Minibinder designs against an Actinomycetota GAF domain

A glutamate stood out from a target helix at this site, flanked by a valine and two leucines, so that a negative charge lay right beside a hydrophobic patch. The target was a GAF domain-containing protein from Actinomycetota, possibly just one domain of it, and the binder was a helical miniprotein of 76 residues.

Target sequence: MLGLRRKRKDDVDAQVVLENLQRLEAVNATHLIGSEPRPEFDDLAEKASDALRAPMAFLSIVTADRTHLVGAAGLDGELEEVRQVACEESYCQHVVAFDDVLVVDNALADSLVADHPATADGVRAYLGVPIRKNGHTIGSFCVVDRKPRRWTDRNLATLEALAAQVTEAIG

Starting binder: NKEKEDEEALIEIFRLFAELREILQSGKSISYEEADEYLSRFHPYRKKLSRRSRLMIRREFYPILEAILESLARNR

Predicted complex (target, then binder):
């Protein structure tokens, strides 16, 4: 299993990483927070949803306290309009904090996220890759499922290829 | 006790916030090193707070963080 082969960084204080000033300057340099929606990011999220056969996909840009869904596929309800959540309500904070891929095959069996609010809301599988600007991790490009998955090396390679297009589009 | 430890940490945090606000309101540019030092002093005190107190200080902290970022941007 892809997730079992990837070790996570121990004892990372996510709040300290999220609040790092150079990282936040890189986030601000994207000009994506509070700007007009760009349909190409929704299109890239849709491509990831289709290619990985996952019902949801996001380009998440992570500030110190909010995760902004700058690109999205499969959103419904109020989140489709609001397009943001608190960082503690999304797994994407961990992609930023670890500066590494986050692989969750089954959230209920994963000690990092078993008690996480997103897991309580029904998230069961997540595959997310870091998005970087100016040498800093500014967010995550991810797919999400309400059913457990077995993420593969091919799934990761596909997501990384689309994430490269995301990074190029950000500039 | 826990409640007393929480109150002591809040006092120190608001002292740090007051110092930062004074620097930022004076029109004086803050350096990366100075801002990082304040954040490094802040983080251990925040870890001592109850969950409720950590949520309470967010209203004060995130505007300060934005002001730091604006000051750093002007200094470039």
């Amino acid at each position: 299993m892809l997730g079992l082969r990837r070790k996570r960084k121990d004892d990372v204080d996510a709040q300290v990483v999220l609040e790092n000033l150079q990282r936040l300057e890189a986030v601000n340099a994207t000009h994506l927070i509070g700007s007009e929606p760009r349909p190409e990011f929704d299109d890239l999220a849709e491509k990831a949803s289709d290619a990985l056969r996952a019902p949801m996909a996001f380009l998440s840009i992570v500030t110190a306290d909010r995760t902004h869904l700058v690109g999205a596929a499969g959103l419904d309800g109020e989140l489709e309009e609001v397009r943001q959540v608190a960082c503690e309500e999304s797994y994407c904070q961990h992609v930023v904090a670890f500066d590494d891929v986050l692989v969750v095959d089954n959230a209920l069996a994963d000690s990092l996220v078993a008690d996480h609010p997103a897991t309580a809301d029904g998230v069961r599988a997540y595959l997310g890759v870091p998005i970087r600007k100016n040498g800093h991790t500014i967010g995550s490009f991810c797919v999400v499922d309400r059913k457990p998955r077995r993420w593969t090396d091919r799934n990761l390679a596909t997501l990384e290829a689309l994430a490269a297009q995301v990074t190029e589009a950000i500039g | 006790n826990k409640e007393k430890e929480d109150e002591e940490a809040l006092i120190e945090i608001f002292r740090l916030f007051a110092e930062l606000r004074e620097i930022l309101q004076s029109g004086k540019s803050i350096s990366y090193e100075e801002a990082d030092e304040y954040l490094s002093r802040f983080h251990p005190y925040r870890k001592k707070l109850s969950r409720r107190s950590r949520l309470m200080i967010r209203r004060e902290f995130y505007p300060i963080l934005e002001a730091i970022l604006e000051s750093l941007a002007r200094n470039r």

All structures and binding outcomes here were estimated by computation, and none was measured. The binder's second and third helices faced the target. Each design added two binder mutations to the incumbent, the best design up to that point, and was compared with it.

Design 1. Leucine went in place of Tyr32, which had packed on target Gln22 and Glu25 and hydrogen-bonded to the latter, and lysine in place of Arg58, the salt-bridge partner of target Glu88. Predicted binding was about the same, and the starting design remained the incumbent. Leu32 lay against target Leu21 and Gln22, and Lys58 kept the bridge, while binder Lys47 lost its bridge to target Asp13. New hydrophobic contact may have balanced the lost polar ones.

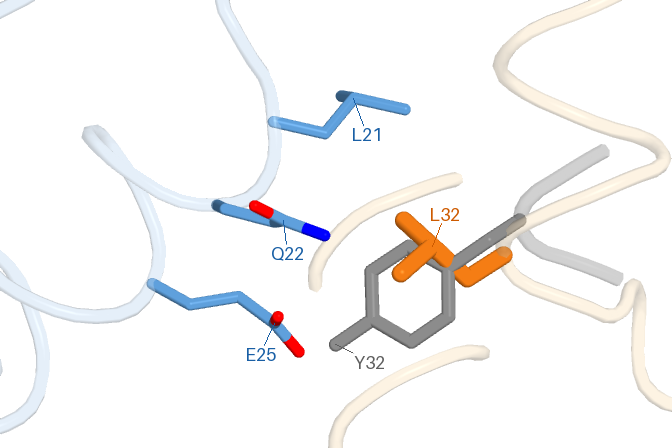
Leucine (orange) in place of Tyr32 (gray), with target Leu21, Gln22 and Glu25 (blue). Here and below, any dashes link polar atoms that lie close in one sampled model; the description keeps to bonds found in a majority of the models.

Design 2. This design had phenylalanine in place of Lys47, which had paired with target Asp13, and glutamine in place of Leu65, which had rested on target Glu19 and Leu24. It was predicted to bind far more weakly, and no reliable complex emerged. A polar amide probably suited the surface of Leu24 poorly, though the loss of lysine's charge could also have mattered.

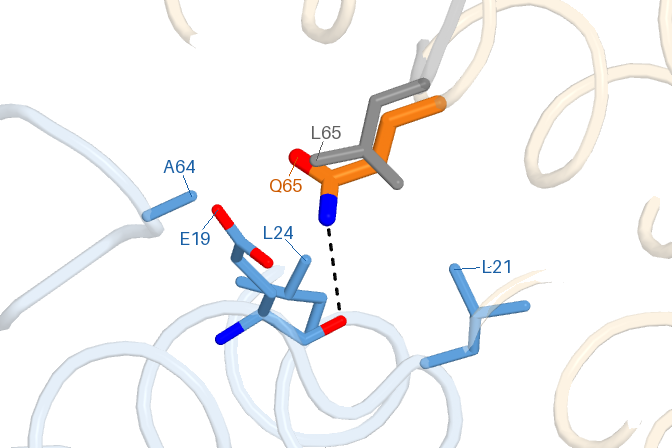
Glutamine in place of Leu65, with target Glu19, Leu21, Leu24 and Ala64.

Design 3. Leucine in place of Tyr32, the neighbor of target Gln22 and Glu25, was now paired with glutamate in place of Arg52, which had no lasting target contact. The result was predicted to bind more tightly and became the incumbent. Leu32 again met target Leu21 and Gln22, a plausible hydrophobic gain, and Glu52 made no steady contact. Since design 1 had the same leucine without improving, the contacts did not fully explain the difference.

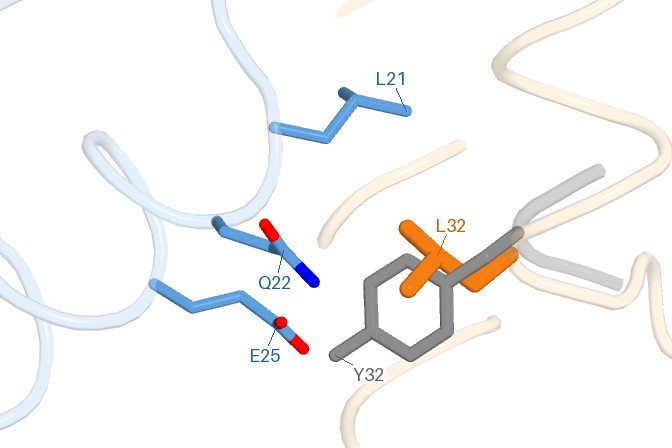
Leucine in place of Tyr32, with target Leu21, Gln22 and Glu25.

Design 4. Proline was put in place of Leu39, which had packed on target Leu21, and phenylalanine in place of Leu69, which had covered target Leu24. Much weaker binding was predicted, with no dependable placement of the binder. Proline lacks the backbone hydrogen that a helix needs and may have distorted the second helix, while the ring may have crowded a space that fitted leucine.

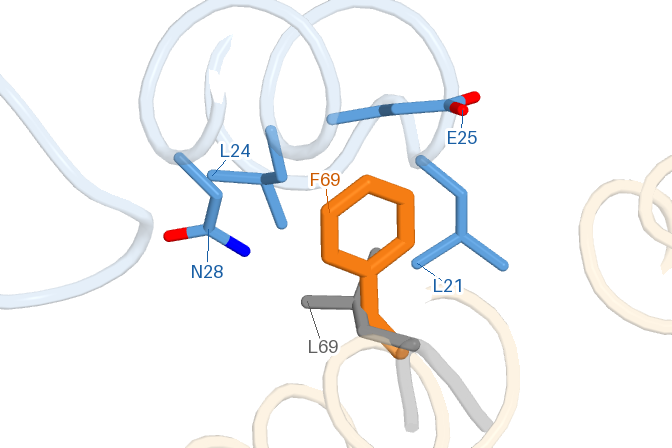
Phenylalanine in place of Leu69, with target Leu21, Leu24, Glu25 and Asn28.

Design 5. The mutations were asparagine in place of Asp36, which had grazed target Leu21, and lysine in place of Arg51, which had no steady partner on the target. This design was predicted to bind more tightly, and both were carried forward. Asn36 brushed target Leu21 and Gln22, and Lys51 still had no partner. Removing a negative charge near an acidic helix may have helped, but such faint contacts explained little.

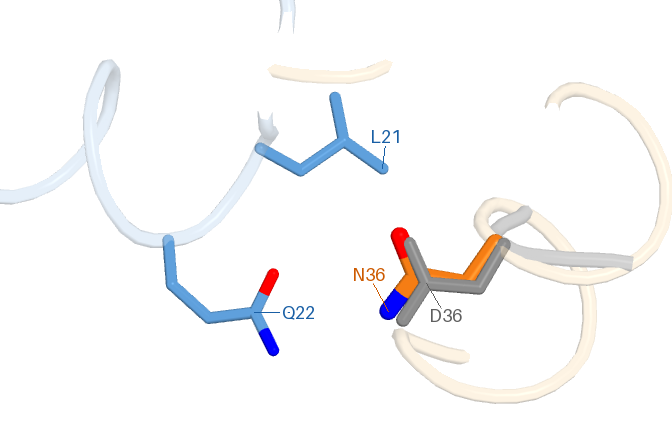
Asparagine in place of Asp36, with target Leu21 and Gln22.

Design 6. Glycine came in place of His43, which had packed on target Val16 and hydrogen-bonded to Glu19, along with valine in place of Leu72, by now only in light contact with target Leu21 and Glu25. The pair was predicted to bind far more weakly. Gly43 lost both contacts, and Val72 just reached Glu25. Binder Tyr62 gained packing and a hydrogen bond with Glu19, evidently without making up the loss. Glycine's flexibility may also have loosened the helix.

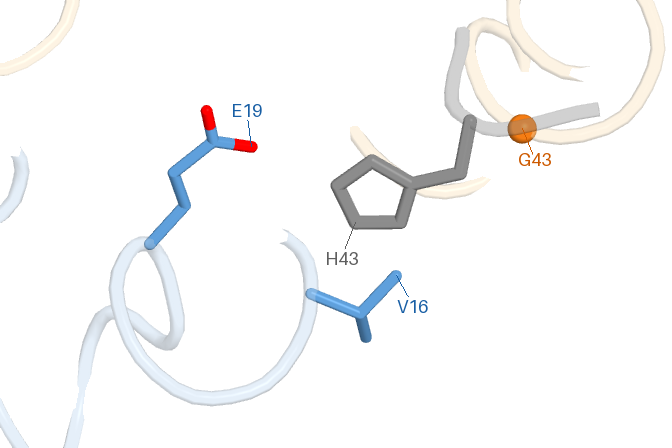
Glycine in place of His43, with target Val16 and Glu19.

Design 7. Phenylalanine was placed at two positions: in place of Leu32, on target Leu21 and Gln22, and in place of His43, on target Val16 and Glu19. The design was predicted to bind more weakly. Phe32 extended its packing to target Glu25, and Phe43 covered Val16 and Glu19 but could not donate a hydrogen bond. Although binder Tyr62 again bonded to Glu19, nonpolar rings against two carboxylates were probably a poor trade.

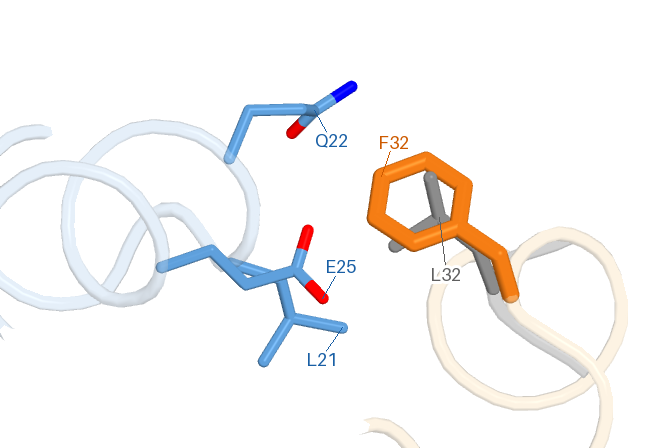
Phenylalanine in place of Leu32, with target Leu21, Gln22 and Glu25.

Design 8. Serine in place of Leu32, which had packed on target Leu21 and Gln22, accompanied tyrosine in place of Leu72, which had skimmed target Leu21 and Glu25. The prediction was for much weaker binding. Ser32 hydrogen-bonded to Gln22, Tyr72 leaned on Glu25, and binder Tyr62 bonded to target Glu19. Neither new residue touched Leu21, suggesting that polar contacts could not substitute for covering it.

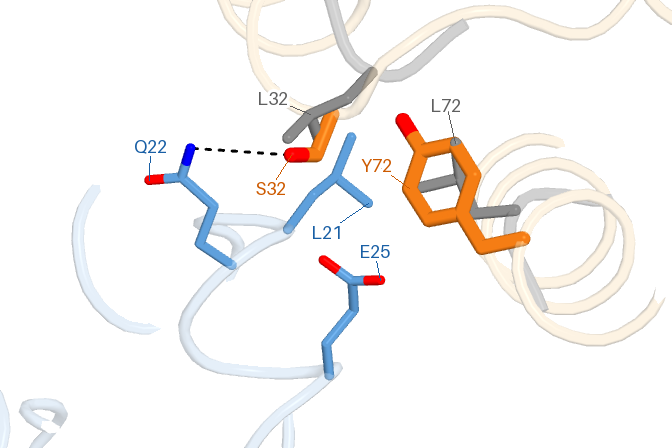
Serine in place of Leu32 and tyrosine in place of Leu72, with target Leu21, Gln22 and Glu25.

Design 9. Tryptophan went in place of Ala35, which had scarcely reached target Leu21, and histidine in place of Arg76, a loop residue bridged to target Glu25. This design was predicted to bind far more weakly. Trp35 packed on Leu21, but binder Leu39 no longer did, so the ring seemed to displace an existing contact. The shorter, mostly neutral His76 lost the bridge, another likely cost. Binder Tyr62 again engaged target Glu19.

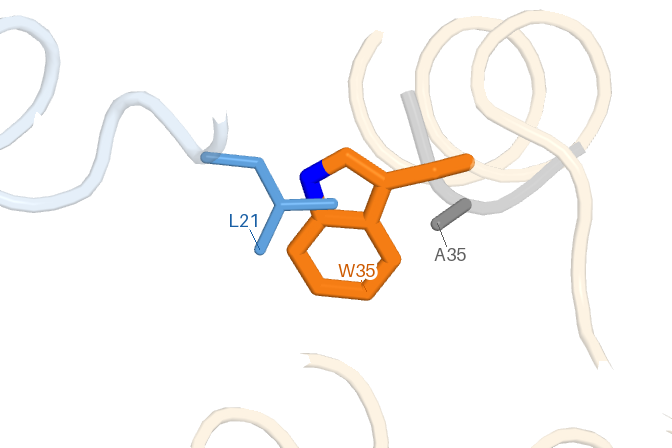
Tryptophan in place of Ala35, with target Leu21.

Design 10. Threonine in place of Ala35, at the edge of target Leu21, was combined with isoleucine in place of Arg46, which had packed on target Gln15 and formed a salt bridge with Glu19. Predicted binding weakened sharply, and the model settled on no trustworthy arrangement. Isoleucine had neither the reach nor the charge to pair with Glu19, a likely cause, though threonine also suits helices less well than alanine.

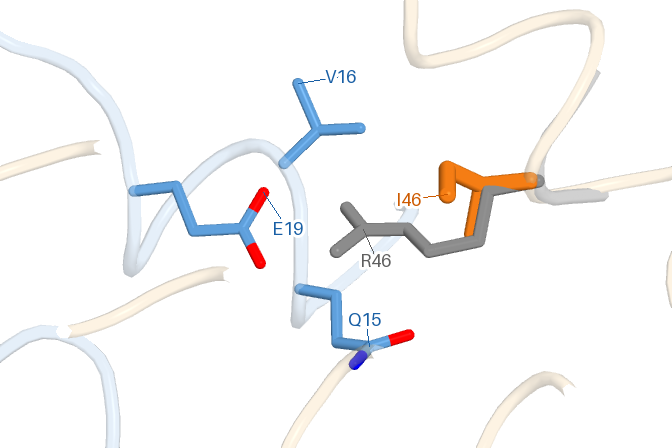
Isoleucine in place of Arg46, overlaid on the incumbent's pose, with target Gln15, Val16 and Glu19.

Design 11. This design carried phenylalanine in place of Leu69, which in the incumbent lay on target Leu21 and Leu24, and lysine in place of Leu72, a marginal neighbor of target Leu21 and Glu25. It was predicted to bind much more weakly, with the binder's position left uncertain. A second such result with Phe69 suggested crowding, but a charge beside Leu21 could also have been responsible.

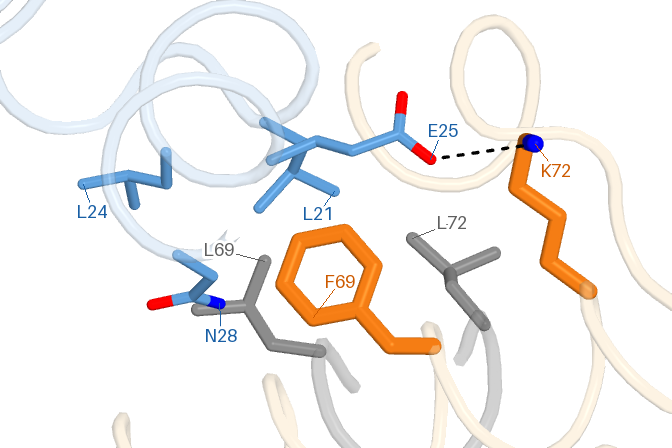
Phenylalanine in place of Leu69 and lysine in place of Leu72, with target Leu21, Leu24, Glu25 and Asn28.

Design 12. Proline was introduced in place of Asn36, which had brushed target Leu21 and Gln22, and valine in place of Leu65, which had packed on target Glu19 and Leu24. Far weaker binding was predicted, and no convincing complex formed. Proline may have kinked the second helix, and the shorter, branched valine may have fallen short of Leu24.

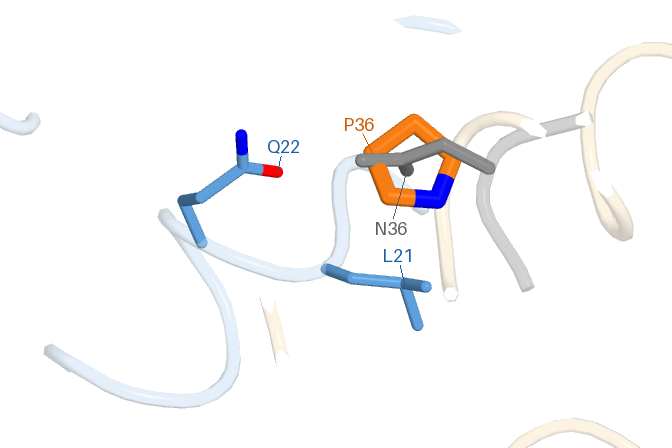
Proline in place of Asn36, overlaid on the incumbent's pose, with target Leu21 and Gln22.

Design 13. Tryptophan in place of Ala35, just touching target Leu21, came with glutamate in place of Tyr62, which had rested on the target's loop residues Ala64 and Asp65. The design was predicted to bind far more weakly and had no reliable pose. Glutamate would have brought negative charge near target Asp65 and Glu19. Trp35 had still allowed a pose in design 9, so repulsion plausibly contributed here.

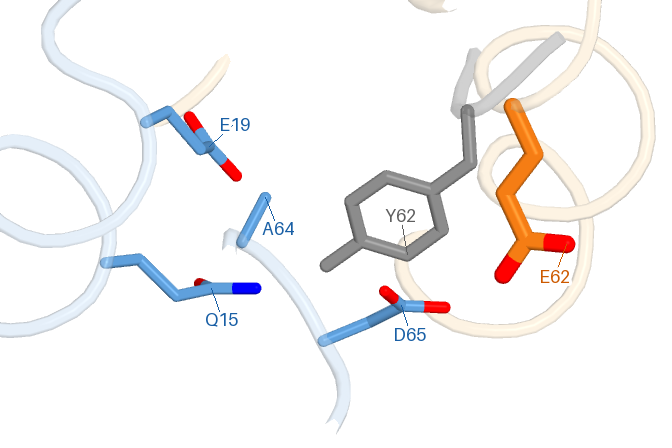
Glutamate in place of Tyr62, overlaid on the incumbent's pose, with target Gln15, Glu19, Ala64 and Asp65.

Design 14. The mutations were tyrosine in place of Arg46, the partner of target Gln15 and Glu19, and lysine in place of Leu72, lightly touching target Leu21 and Glu25. The predicted binding was much weaker, and the docking was again uncertain. Like isoleucine, tyrosine could not supply a countercharge for Glu19, although Lys72 had also appeared in design 11 and could not be cleared.

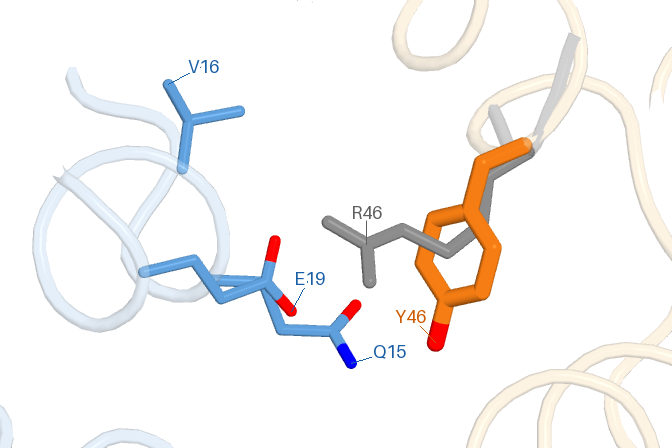
Tyrosine in place of Arg46, overlaid on the incumbent's pose, with target Gln15, Val16 and Glu19.

Design 15. Methionine went in place of Leu39, on target Leu21, and threonine in place of Tyr62, on target Ala64 and Asp65. This design was predicted to bind more weakly. Met39 packed on target Glu19 instead of Leu21, and Thr62 hydrogen-bonded to Asp65 but left Ala64. Binder Arg58 gained a hydrogen bond to target Gln15 and packing on Asp65. The new polar contacts apparently did not repay the lost hydrophobic ones.

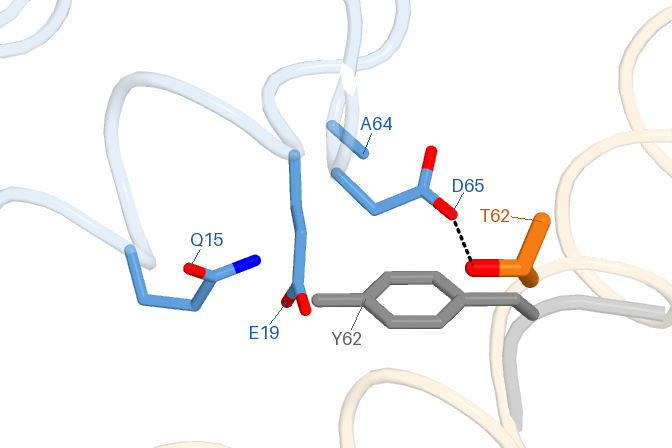
Threonine in place of Tyr62, with target Gln15, Glu19, Ala64 and Asp65.

Design 16. Leucine in place of Phe61, which had packed on target Glu19, was joined by aspartate in place of Arg76, the salt-bridge partner of target Glu25. Weaker binding was predicted. Leu61 hardly reached Glu19, and Asp76 set a negative charge near Glu25, probably turning attraction into repulsion. Binder Arg46 also stopped packing on target Gln15, as did Leu65 on target Leu24, while Tyr62 picked up Glu19.

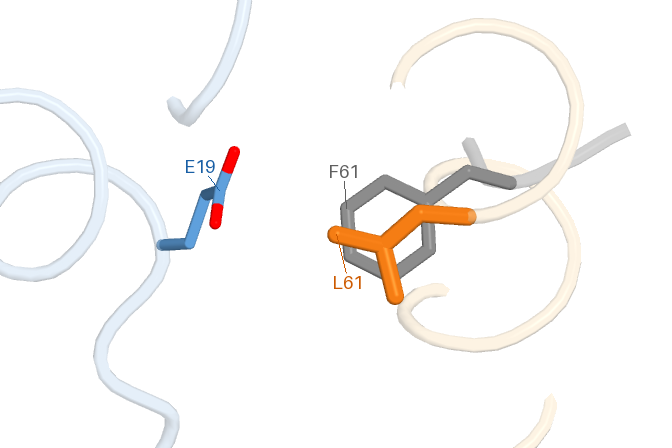
Leucine in place of Phe61, with target Glu19.

Design 17. Alanine was put in place of Pro44, which had no regular target contact, and lysine in place of Arg58, which had paired with target Glu88. The design was predicted to bind more tightly and became the incumbent. Ala44 made no steady contact, Lys58 kept the bridge, and binder Tyr62 gained a hydrogen bond to target Glu19, as it had in several designs predicted to be weaker. Removing proline may have steadied the helix carrying His43 and Arg46, though neither mutation was tested alone.

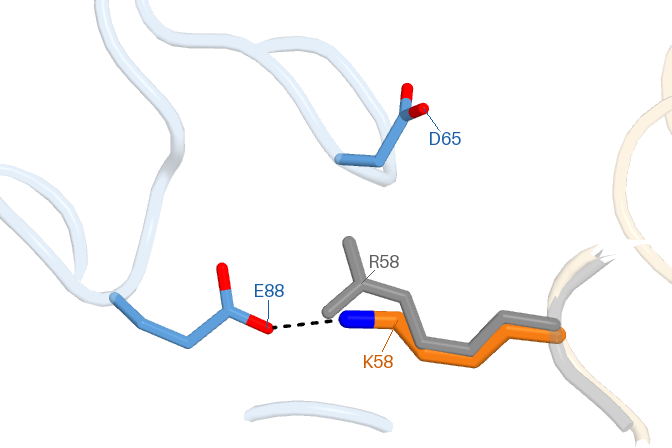
Lysine in place of Arg58, with target Asp65 and Glu88.

Design 18. Glutamate went in place of Leu32, on target Leu21 and Gln22, and asparagine in place of Tyr62, which had bonded to target Glu19 and packed on Ala64 and Asp65. This design was predicted to bind more weakly. Glu32 packed on and hydrogen-bonded to Gln22, but left Leu21 and sat near the like charge of target Glu25. Asn62 packed on and bonded to Asp65 alone, and binder Arg46 lost its packing on target Gln15. Reduced hydrophobic cover and repulsion were the likely costs.

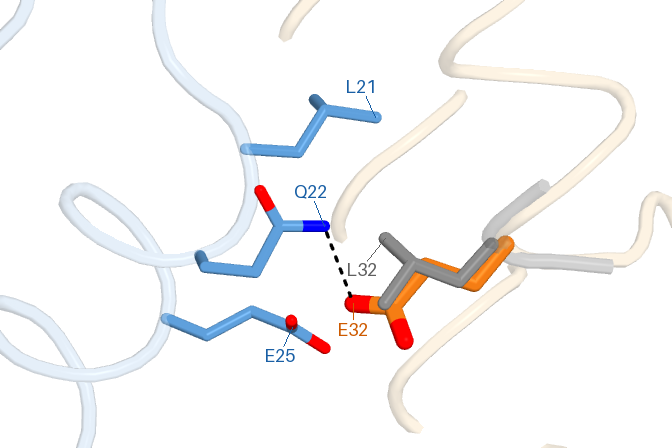
Glutamate in place of Leu32, with target Leu21, Gln22 and Glu25.

Design 17 was the best overall, with a confidently modelled interface, and was predicted to bind far more tightly than the starting design. It carried Leu32, Asn36, Ala44, Lys51, Glu52 and Lys58.

Final binder: NKEKEDEEALIEIFRLFAELREILQSGKSISLEEANEYLSRFHAYRKKLSKESRLMIKREFYPILEAILESLARNR

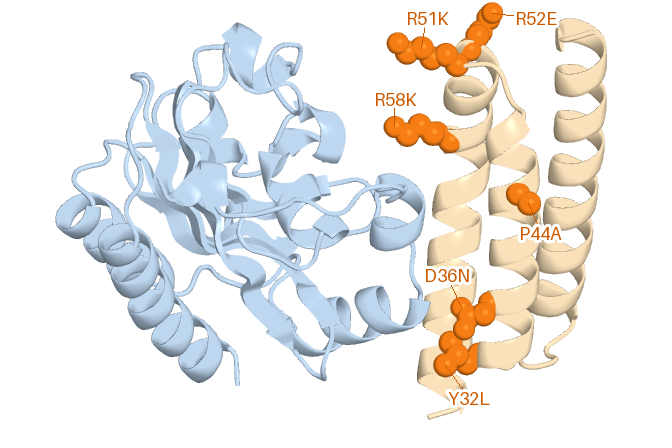
The final complex, with the target pale blue, the binder pale orange and the side chains that differ from the start as orange spheres.

Because mutations always came in pairs, the preferences at single positions were inferences. The predictions favored covering target Leu21 and Leu24 with aliphatic side chains: leucines at binder positions 32, 39, 65 and 69, supported by Ile68. Around target Glu19 they favored the positive charge of binder Arg46, hydrogen bonds from His43 and Tyr62, and the packing of Phe61. His43 also covered target Val16, and Tyr62 spanned the loop at target Ala64 and Asp65. The other acidic residues were best met by positive charges, with lysine or arginine at binder position 58 for target Glu88 and arginine at 76 for target Glu25.

The predictions also favored a small residue at binder position 35, leucine at 72, and a second helix free of proline and glycine. They disfavored acidic residues at binder positions 32, 62 and 76, larger rings at 32, 35 and 69, and giving up hydrophobic packing for an extra hydrogen bond.